Mutating an antibody Fv against a GGDEF domain-containing protein

The target was a GGDEF domain-containing protein from Sulfolobaceae, possibly just one domain of it. Its site combined strands, an acidic loop and a helix face with both hydrophobic and charged side chains.

Target sequence: MDGIKAGLLKLKEITQDVKVFRFEDQYTLVGIAKVGCRDKSKIVDAVLDEVYKHGDEFNLTILLLTRDSFEKIKDSLGEDITERVLAGSEEVL

Starting Fv: VH: QVQLKQSGPGLVQPGGSLSITCTVSGFSLTSRNVHWVRQSPGKGLEWLGVIYYNGSTRYNTPFTSRLSINKDNSKSQVFFKMNSLQSNDTAIYYCARDWNIFSFIFDYWGQGTLVTVSA VL: DIQMTQSPVILSVSPGERVSFSCRASQSVDYNLHWYQQRTNGSPRLLIKYIKYLQSGIPSRFSGSGSGTDFTLSINSVESEDIADYYCQQDSLYTATFGAGTKLELK

Predicted complex (target, then binder):
Amino acid sequence: MDGIKAGLLKLKEITQDVKVFRFEDQYTLVGIAKVGCRDKSKIVDAVLDEVYKHGDEFNLTILLLTRDSFEKIKDSLGEDITERVLAGSEEVL
Amino acid sequence: QVQLKQSGPGLVQPGGSLSITCTVSGFSLTSRNVHWVRQSPGKGLEWLGVIYYNGSTRYNTPFTSRLSINKDNSKSQVFFKMNSLQSNDTAIYYCARDWNIFSFIFDYWGQGTLVTVSA
Amino acid sequence: DIQMTQSPVILSVSPGERVSFSCRASQSVDYNLHWYQQRTNGSPRLLIKYIKYLQSGIPSRFSGSGSGTDFTLSINSVESEDIADYYCQQDSLYTATFGAGTKLELK
């Protein structure tokens, strides 16, 4: 939980529209940007550094998407748990 | 105690077909994707294709015409079939689980199946 | 297609020495670079995800670094159990491409 939340908050510093999805024990952080990110690897590295400060047992991947790309795939990402993670009510497996 | 166990070694005539069964335990085939990778002296480690958690498949371009991957979720089995084998298809064939359904990171591998194609 | 080039082909070192493995991609693979160990007669074993994050159970003497196209795996004090082949692998384009590997052997 703390690592997933830390990663989500770090991504939110970089892009204004963020989501986190859960598929069973797998998490996906999504950053939604208006135009494709040119420094994608630096953004992902910063977020992963923040996550791994809280442990190494997170099954987490990061997607940086345009709004259009996100809308095309959002139903395949699992359950949107963004609000629960921000509120601190979601448990991490 | 995630495990992937593969059916045993095969000898295939040129032009023949290869079938390998990968039986998994410790996870559900509806929770993770299963990939096939082969290892040969000529090309090293080479990704062949994937069957996704939802049953869809994708194959590496050179193999699309002769590779078929299927699964039976209730039996925890993935079935690999490749047709029209030639001598350069001699390799060790692995099934491997991805770490995340949106990644191609292989956190558990089968023991490998040696396949020899001889004239 | 992305090509992964590993160098050197063979590393020969004494126990306790530091060793580094080089991996270069033909184009940027972002952070999507992973490392595997394969011992003789064994299957590949995942060591490091996303350039530098150790898989659970991997000894801390292993580390990874790099970015974009240029990546390094290091063992800070080689042990005999580290004799193996080491492979880098990218997954940045919904595929998996492996380097040809570097063999680690002891002098």
């Amino acid at each position: 939980m703390d690592g997933i939340k830390a990663g989500l908050l770090k991504l939110k510093e970089i892009t204004q529209d963020v989501k986190v999805f859960r598929f069973e024990d797998q998490y996906t952080l999504v950053g939604i940007a208006k135009v494709g990110c040119r420094d994608k690897s630096k953004i992902v590295d910063a977020v992963l550094d923040e996550v791994y400060k809280h442990g190494d047992e997170f099954n987490l991947t990061i997607l940086l998407l345009t709004r259009d790309s996100f809308e095309k795939i959002k139903d395949s990402l699992g359950e949107d748990i963004t609000e629960r993670v921000l509120a601190g009510s979601e448990e991490v497996l | 105690q995630v495990q992937l166990k593969q059916s045993g070694p095969g000898l295939v005539q040129p032009g023949g077909s290869l079938s390998i069964t990968c039986t998994v335990s410790g996870f559900s085939l509806t929770s993770r994707n299963v990939h096939w990778v082969r290892q040969s002296p000529g090309k090293g480690l080479e990704w062949l294709g994937v069957i996704y958690y939802n049953g869809s498949t994708r194959y590496n371009t050179p193999f699309t015409s002769r590779l078929s991957i299927n699964k039976d979720n209730s039996k925890s089995q993935v079935f690999f079939k490749m047709n029209s084998l030639q001598s350069n298809d001699t390799a060790i064939y692995y099934c491997a689980r991805d770490w995340n359904i949106f990644s191609f990171i292989f956190d558990y591998w089968g023991q490998g199946t040696l396949v020899t194609v001889s004239a | 297609d992305i090509q992964m080039t590993q160098s050197p082909v063979i590393l020969s070192v004494s126990p306790g020495e530091r060793v580094s493995f080089s991996c270069r991609a033909s184009q940027s693979v972002d952070y999507n670079l992973h490392w595997y160990q394969q011992r003789t007669n064994g299957s590949p074993r995942l060591l490091i995800k996303y350039i530098k994050y150790l898989q659970s159970g991997i000894p801390s003497r292993f580390s990874g670094s790099g970015s974009g196209t240029d990546f390094t795996l290091s063992i800070n004090s080689v042990e005999s159990e580290d004799i193996a082949d080491y492979y880098c692998q990218q997954d940045s384009l919904y595929t998996a491409t492996f380097g040809a590997g570097t063999k680690l052997e002891l002098k």

Binder residues are marked HC (heavy chain) or LC (light chain), numbered sequentially along each chain; other residues are the target's. All structures and binding effects were computed, not measured. Each round mutated the parent sequence, the best design up to then.

Round 1 combined HC S31→G / LC Y50→A / LC Y53→W. The serine had hydrogen-bonded to E24 and Q26, both tyrosines had packed on L48, and LC Y53 had also engaged D49 and Y52. Predicted affinity fell far below that of the parent sequence. No reliable pose emerged, and no single mutation could be blamed.

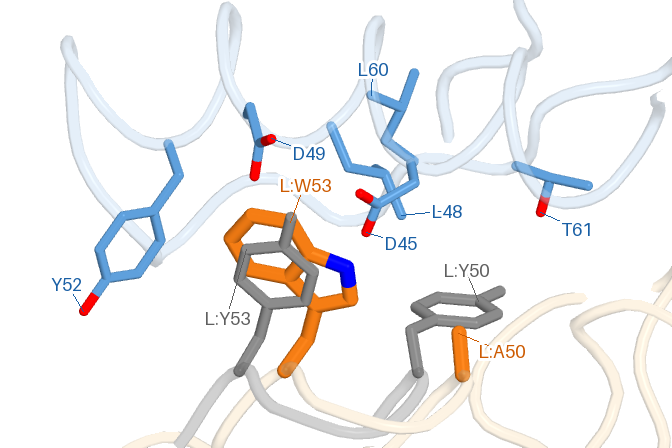
LC Y53→W / LC Y50→A near target D45, L48, D49 and Y52, with old side chains gray, new ones orange and target residues blue. Dashes in these pictures mark polar contacts in a single prediction; the discussion ignores those that don't recur across predictions.

Round 2 tried HC W99→H in CDR-H3, where tryptophan lay against N59 and L60 and its backbone bonded to N59. With this mutation, predicted binding went down. Histidine bonded to the F58 backbone but lost L60, and HC N100 lost its bond to N59. New contacts elsewhere apparently could not compensate.

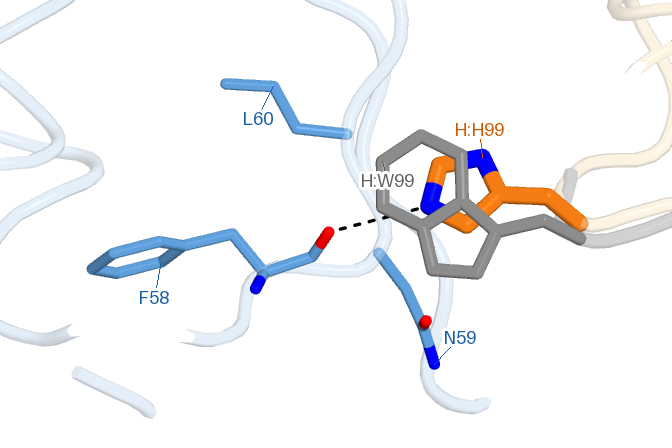
HC W99→H with target F58, N59 and L60.

Round 3 set HC W99→L, at the same contact with N59 and L60, against the parent sequence. The predicted advantage went to the parent. Leucine touched only N59, and the HC N100 bond to N59 again disappeared. Both replacements suggested that the large indole reached L60 and helped position its neighbor.

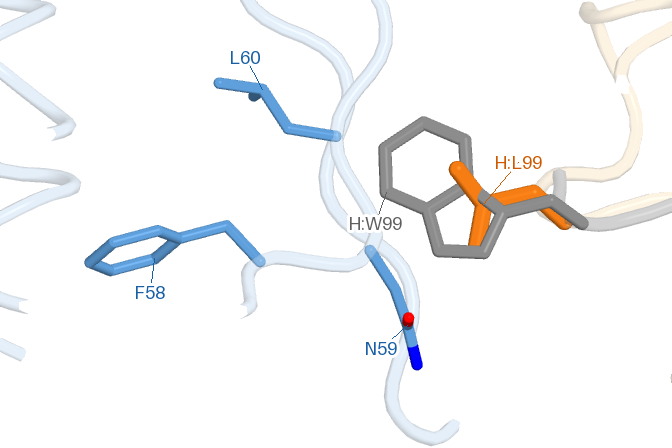
HC W99→L with target F58, N59 and L60.

Round 4 evaluated HC N100→Y, replacing an asparagine that bonded to N59 and packed on T61. This variant was predicted to bind far more weakly and could not be placed with confidence. A bulky ring probably did not fit so close to the strand.

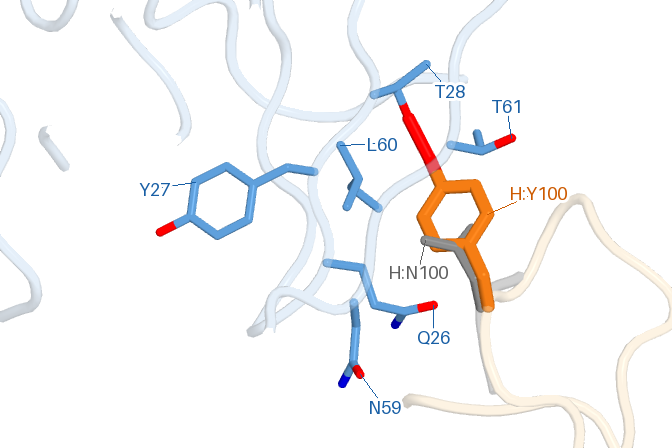
HC N100→Y among target Y27, T28, N59 and T61.

Round 5 made LC S56→H in CDR-L2, where serine had no consistent target contact. In silico, the mutation raised affinity, and it was carried forward. Histidine hydrogen-bonded to D56 and E57 and packed on E57, its longer polar side chain apparently reaching carboxylates that serine could not hold.

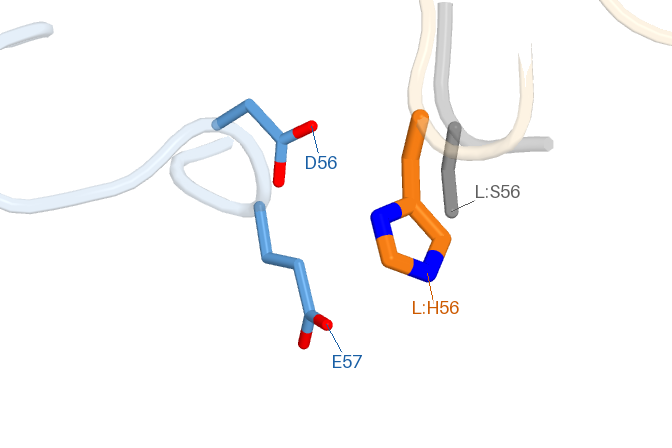
LC S56→H beside target D56 and E57.

Round 6 considered LC Y53→R. Tyrosine had packed on L48 and Y52 and hydrogen-bonded to D45 and D49. Relative to the parent sequence, predicted affinity was lowered. Arginine formed salt bridges with both aspartates but lost Y52, and LC H56 lost its bond to D56. Complementary charge seemed a poor substitute for ring packing.

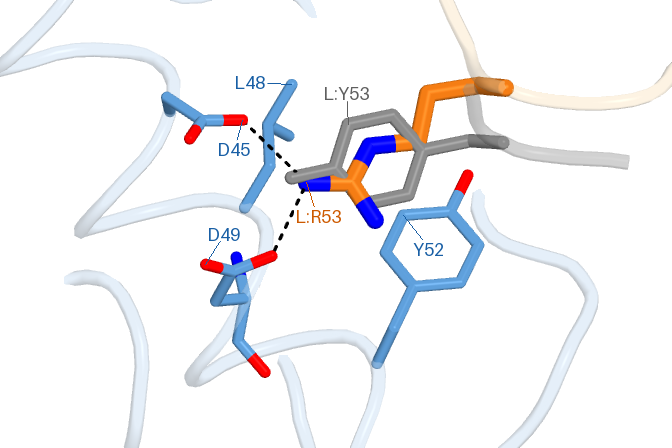
LC Y53→R with target D45, L48, D49 and Y52.

Round 7 applied HC Y53→F to the CDR-H2 tyrosine resting on F23. Predicted binding stayed about flat, and the parent sequence was kept. Phenylalanine packed on F23 too, suggesting that the hydroxyl added little.

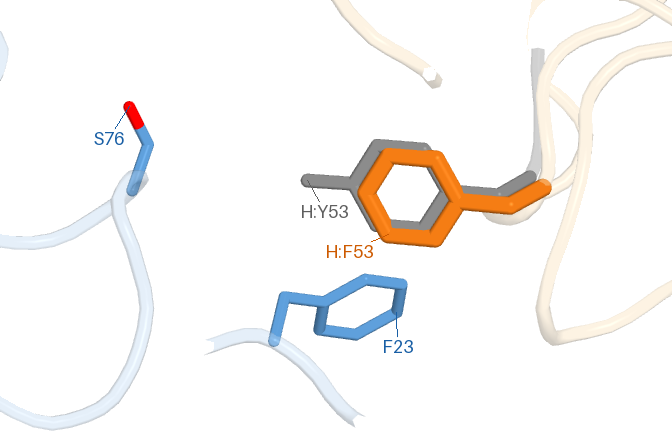
HC Y53→F near target F23 and S76.

Round 8 compared LC S92→D, at a CDR-L3 position without a stable target contact, with the parent sequence. The predicted advantage went to the variant, which became the new parent. Aspartate made no lasting contact either, although HC F102 gained packing on L63. Any effect was probably indirect; the contacts did not establish its cause.

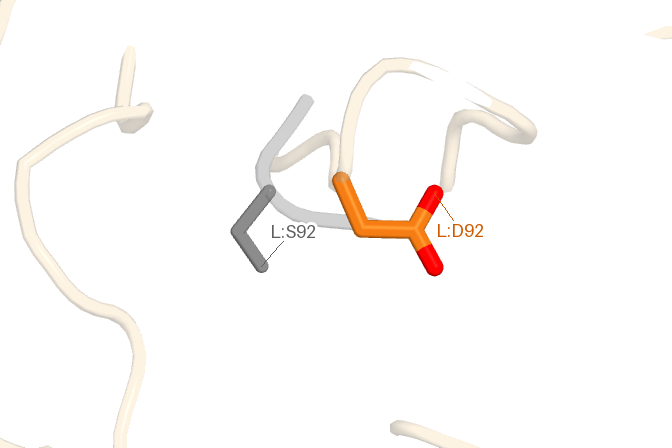
LC S92→D, with no target residue close enough to draw.

Round 9 evaluated HC R32→Y in CDR-H1. Arginine had formed a salt bridge with D25 and both bonded to and packed on Q26. The variant was expected to bind far more weakly, and its pose was uncertain. Losing the positive charge opposite D25 was a plausible cause.

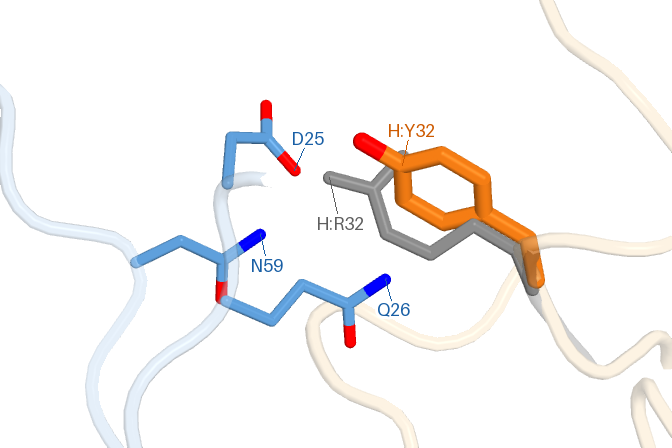
HC R32→Y near target D25, Q26 and N59.

Round 10 made HC S31→R, where serine bonded to E24 and, through its backbone, to Q26. In silico, affinity dropped sharply. Arginine kept the backbone bond and formed a salt bridge with E24, while HC F102 lost L63. These contacts hardly explained so large a loss, though a long side chain may have been difficult to accommodate.

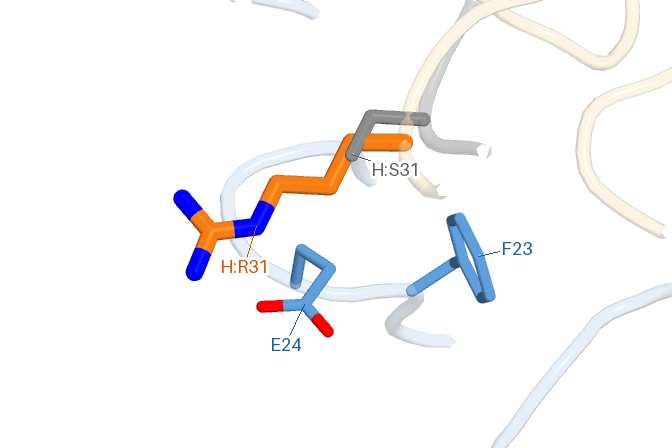
HC S31→R beside target F23 and E24.

Round 11 considered HC S31→A / HC F102→N / LC D30→E. The serine had bonded to E24 and Q26, the phenylalanine had packed on L63 and L77, and the aspartate's backbone had bonded to S41. Predicted affinity was raised, and all three mutations entered the parent sequence. HC A31 packed on E24 and kept the Q26 bond, HC N102 hydrogen-bonded to T28, and LC E30 formed a salt bridge with K40, plausibly through its longer reach. LC Y31 also gained packing on K40. Credit could not be divided among the mutations.

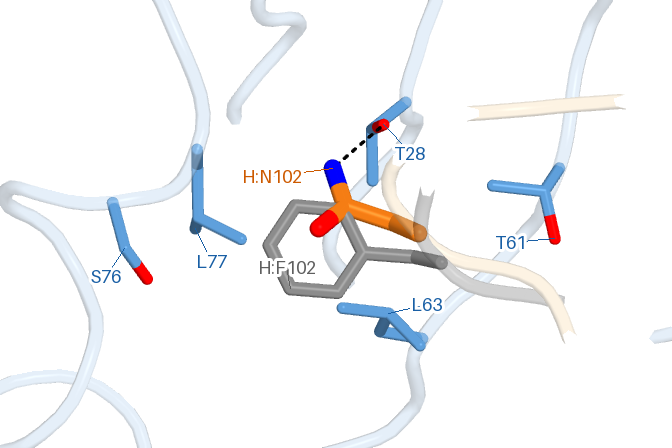
HC F102→N among target T28, L63 and L77.

Round 12 applied HC N102→L / LC I51→T / LC H56→S. The asparagine had bonded to T28, the isoleucine had only grazed S41, and the histidine had engaged D56 and E57. Predicted binding went down steeply, with no dependable pose. Reversing round 5 probably contributed, but the other mutations may have too.

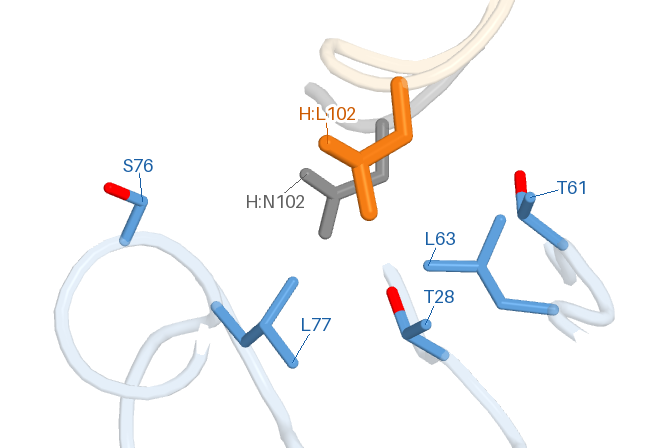
HC N102→L among target T28, L63 and L77.

Round 13 compared HC I105→M, at a CDR-H3 position with no persistent target contact, with the parent sequence. The prediction was roughly a tie, so the parent stayed. Methionine also stayed clear of the target, which likely explained the indifference.

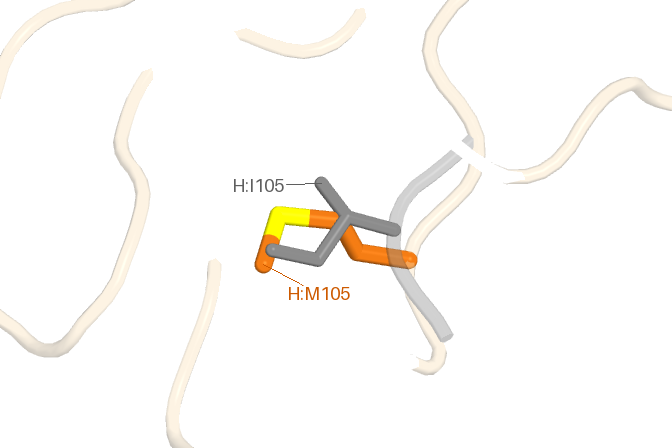
HC I105→M, with no target residue close enough to draw.

Round 14 evaluated HC R32→T, replacing the arginine paired with D25 and lying against Q26. This binder was predicted to bind far more weakly. Threonine held no target contact. Together with round 9, this suggested a need for arginine's combination of reach and charge.

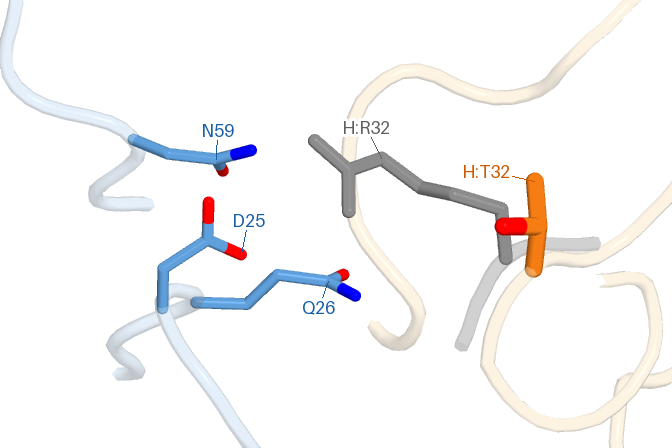
HC R32→T near target D25, Q26 and N59.

Round 15 made LC Y53→M, at the tyrosine packed on L48 and Y52 and bonded to D45 and D49. In silico, affinity was greatly lowered. Methionine kept both packing partners but none of the hydrogen bonds. HC R32 also lost its salt bridge and LC H56 lost D56, so a flexible chain here may have unsettled the wider interface.

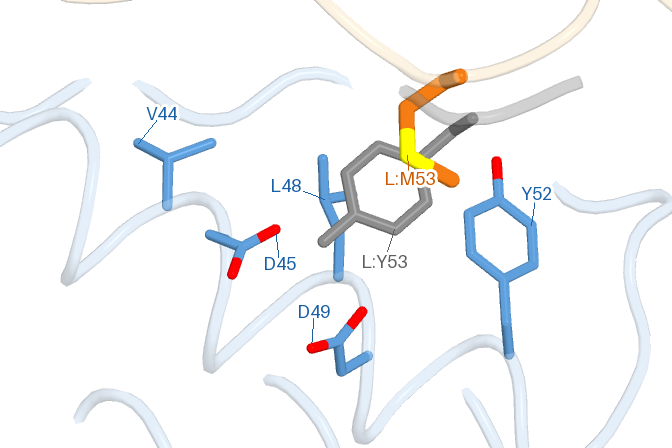
LC Y53→M with target D45, L48, D49 and Y52.

Round 16 considered LC Y53→F, removing only the hydroxyl from that same tyrosine on the helix. Predicted affinity was essentially neither raised nor lowered, and the parent sequence stood. Phenylalanine packed on L48, D49 and Y52 without hydrogen bonds, while HC Y53 gained a bond to the S76 backbone. Set beside arginine and methionine, this implied that the ring mattered more than the hydroxyl.

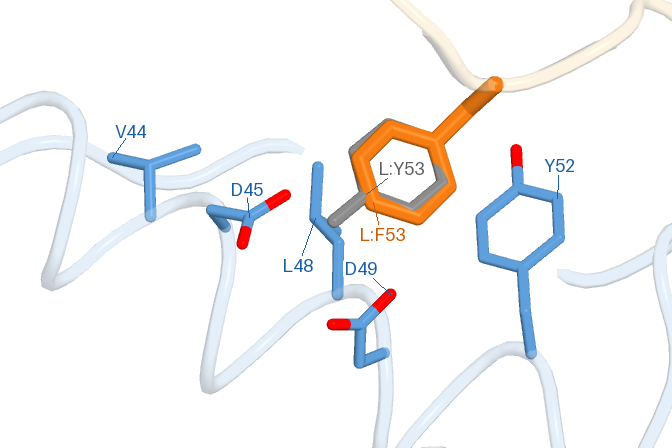
LC Y53→F with target D45, L48, D49 and Y52.

The best design was that of round 11, carrying HC S31→A / HC F102→N / LC D30→E / LC S56→H / LC S92→D. It was predicted to bind far better than the start, with a confidently modelled interface.

Final Fv: VH: QVQLKQSGPGLVQPGGSLSITCTVSGFSLTARNVHWVRQSPGKGLEWLGVIYYNGSTRYNTPFTSRLSINKDNSKSQVFFKMNSLQSNDTAIYYCARDWNINSFIFDYWGQGTLVTVSA VL: DIQMTQSPVILSVSPGERVSFSCRASQSVEYNLHWYQQRTNGSPRLLIKYIKYLQHGIPSRFSGSGSGTDFTLSINSVESEDIADYYCQQDDLYTATFGAGTKLELK

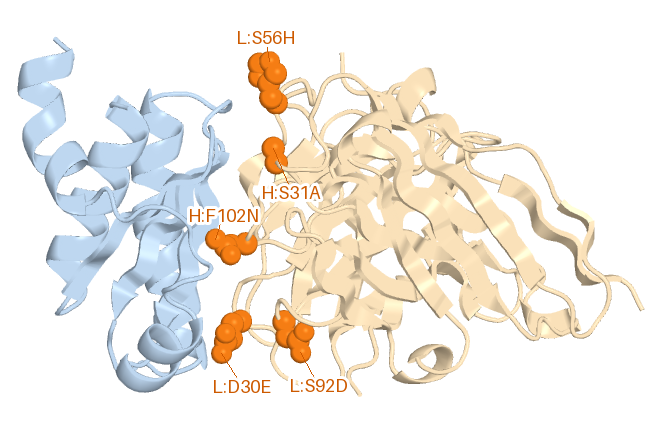
The final complex, with the target pale blue, the binder pale orange and side chains differing from the start as orange spheres.

The predictions favored a long cationic side chain, arginine, at HC 32 opposite D25, tryptophan at HC 99 over N59 and L60, and a compact polar asparagine at HC 100. They favored a six-membered aromatic ring at LC 53 against L48 and Y52, and histidine at LC 56 beside D56 and E57. Either tyrosine or phenylalanine served at HC 53 against F23. Aspartate at LC 92 helped for unclear reasons, while HC A31, HC N102 at T28 and LC E30 at K40 were supported only as a group. The predictions argued against shrinking HC 99, adding bulk at HC 31 or HC 100, neutralizing HC 32, and trading the LC 53 ring for a flexible chain. On this acidic surface, a new salt bridge did not by itself mean stronger predicted binding.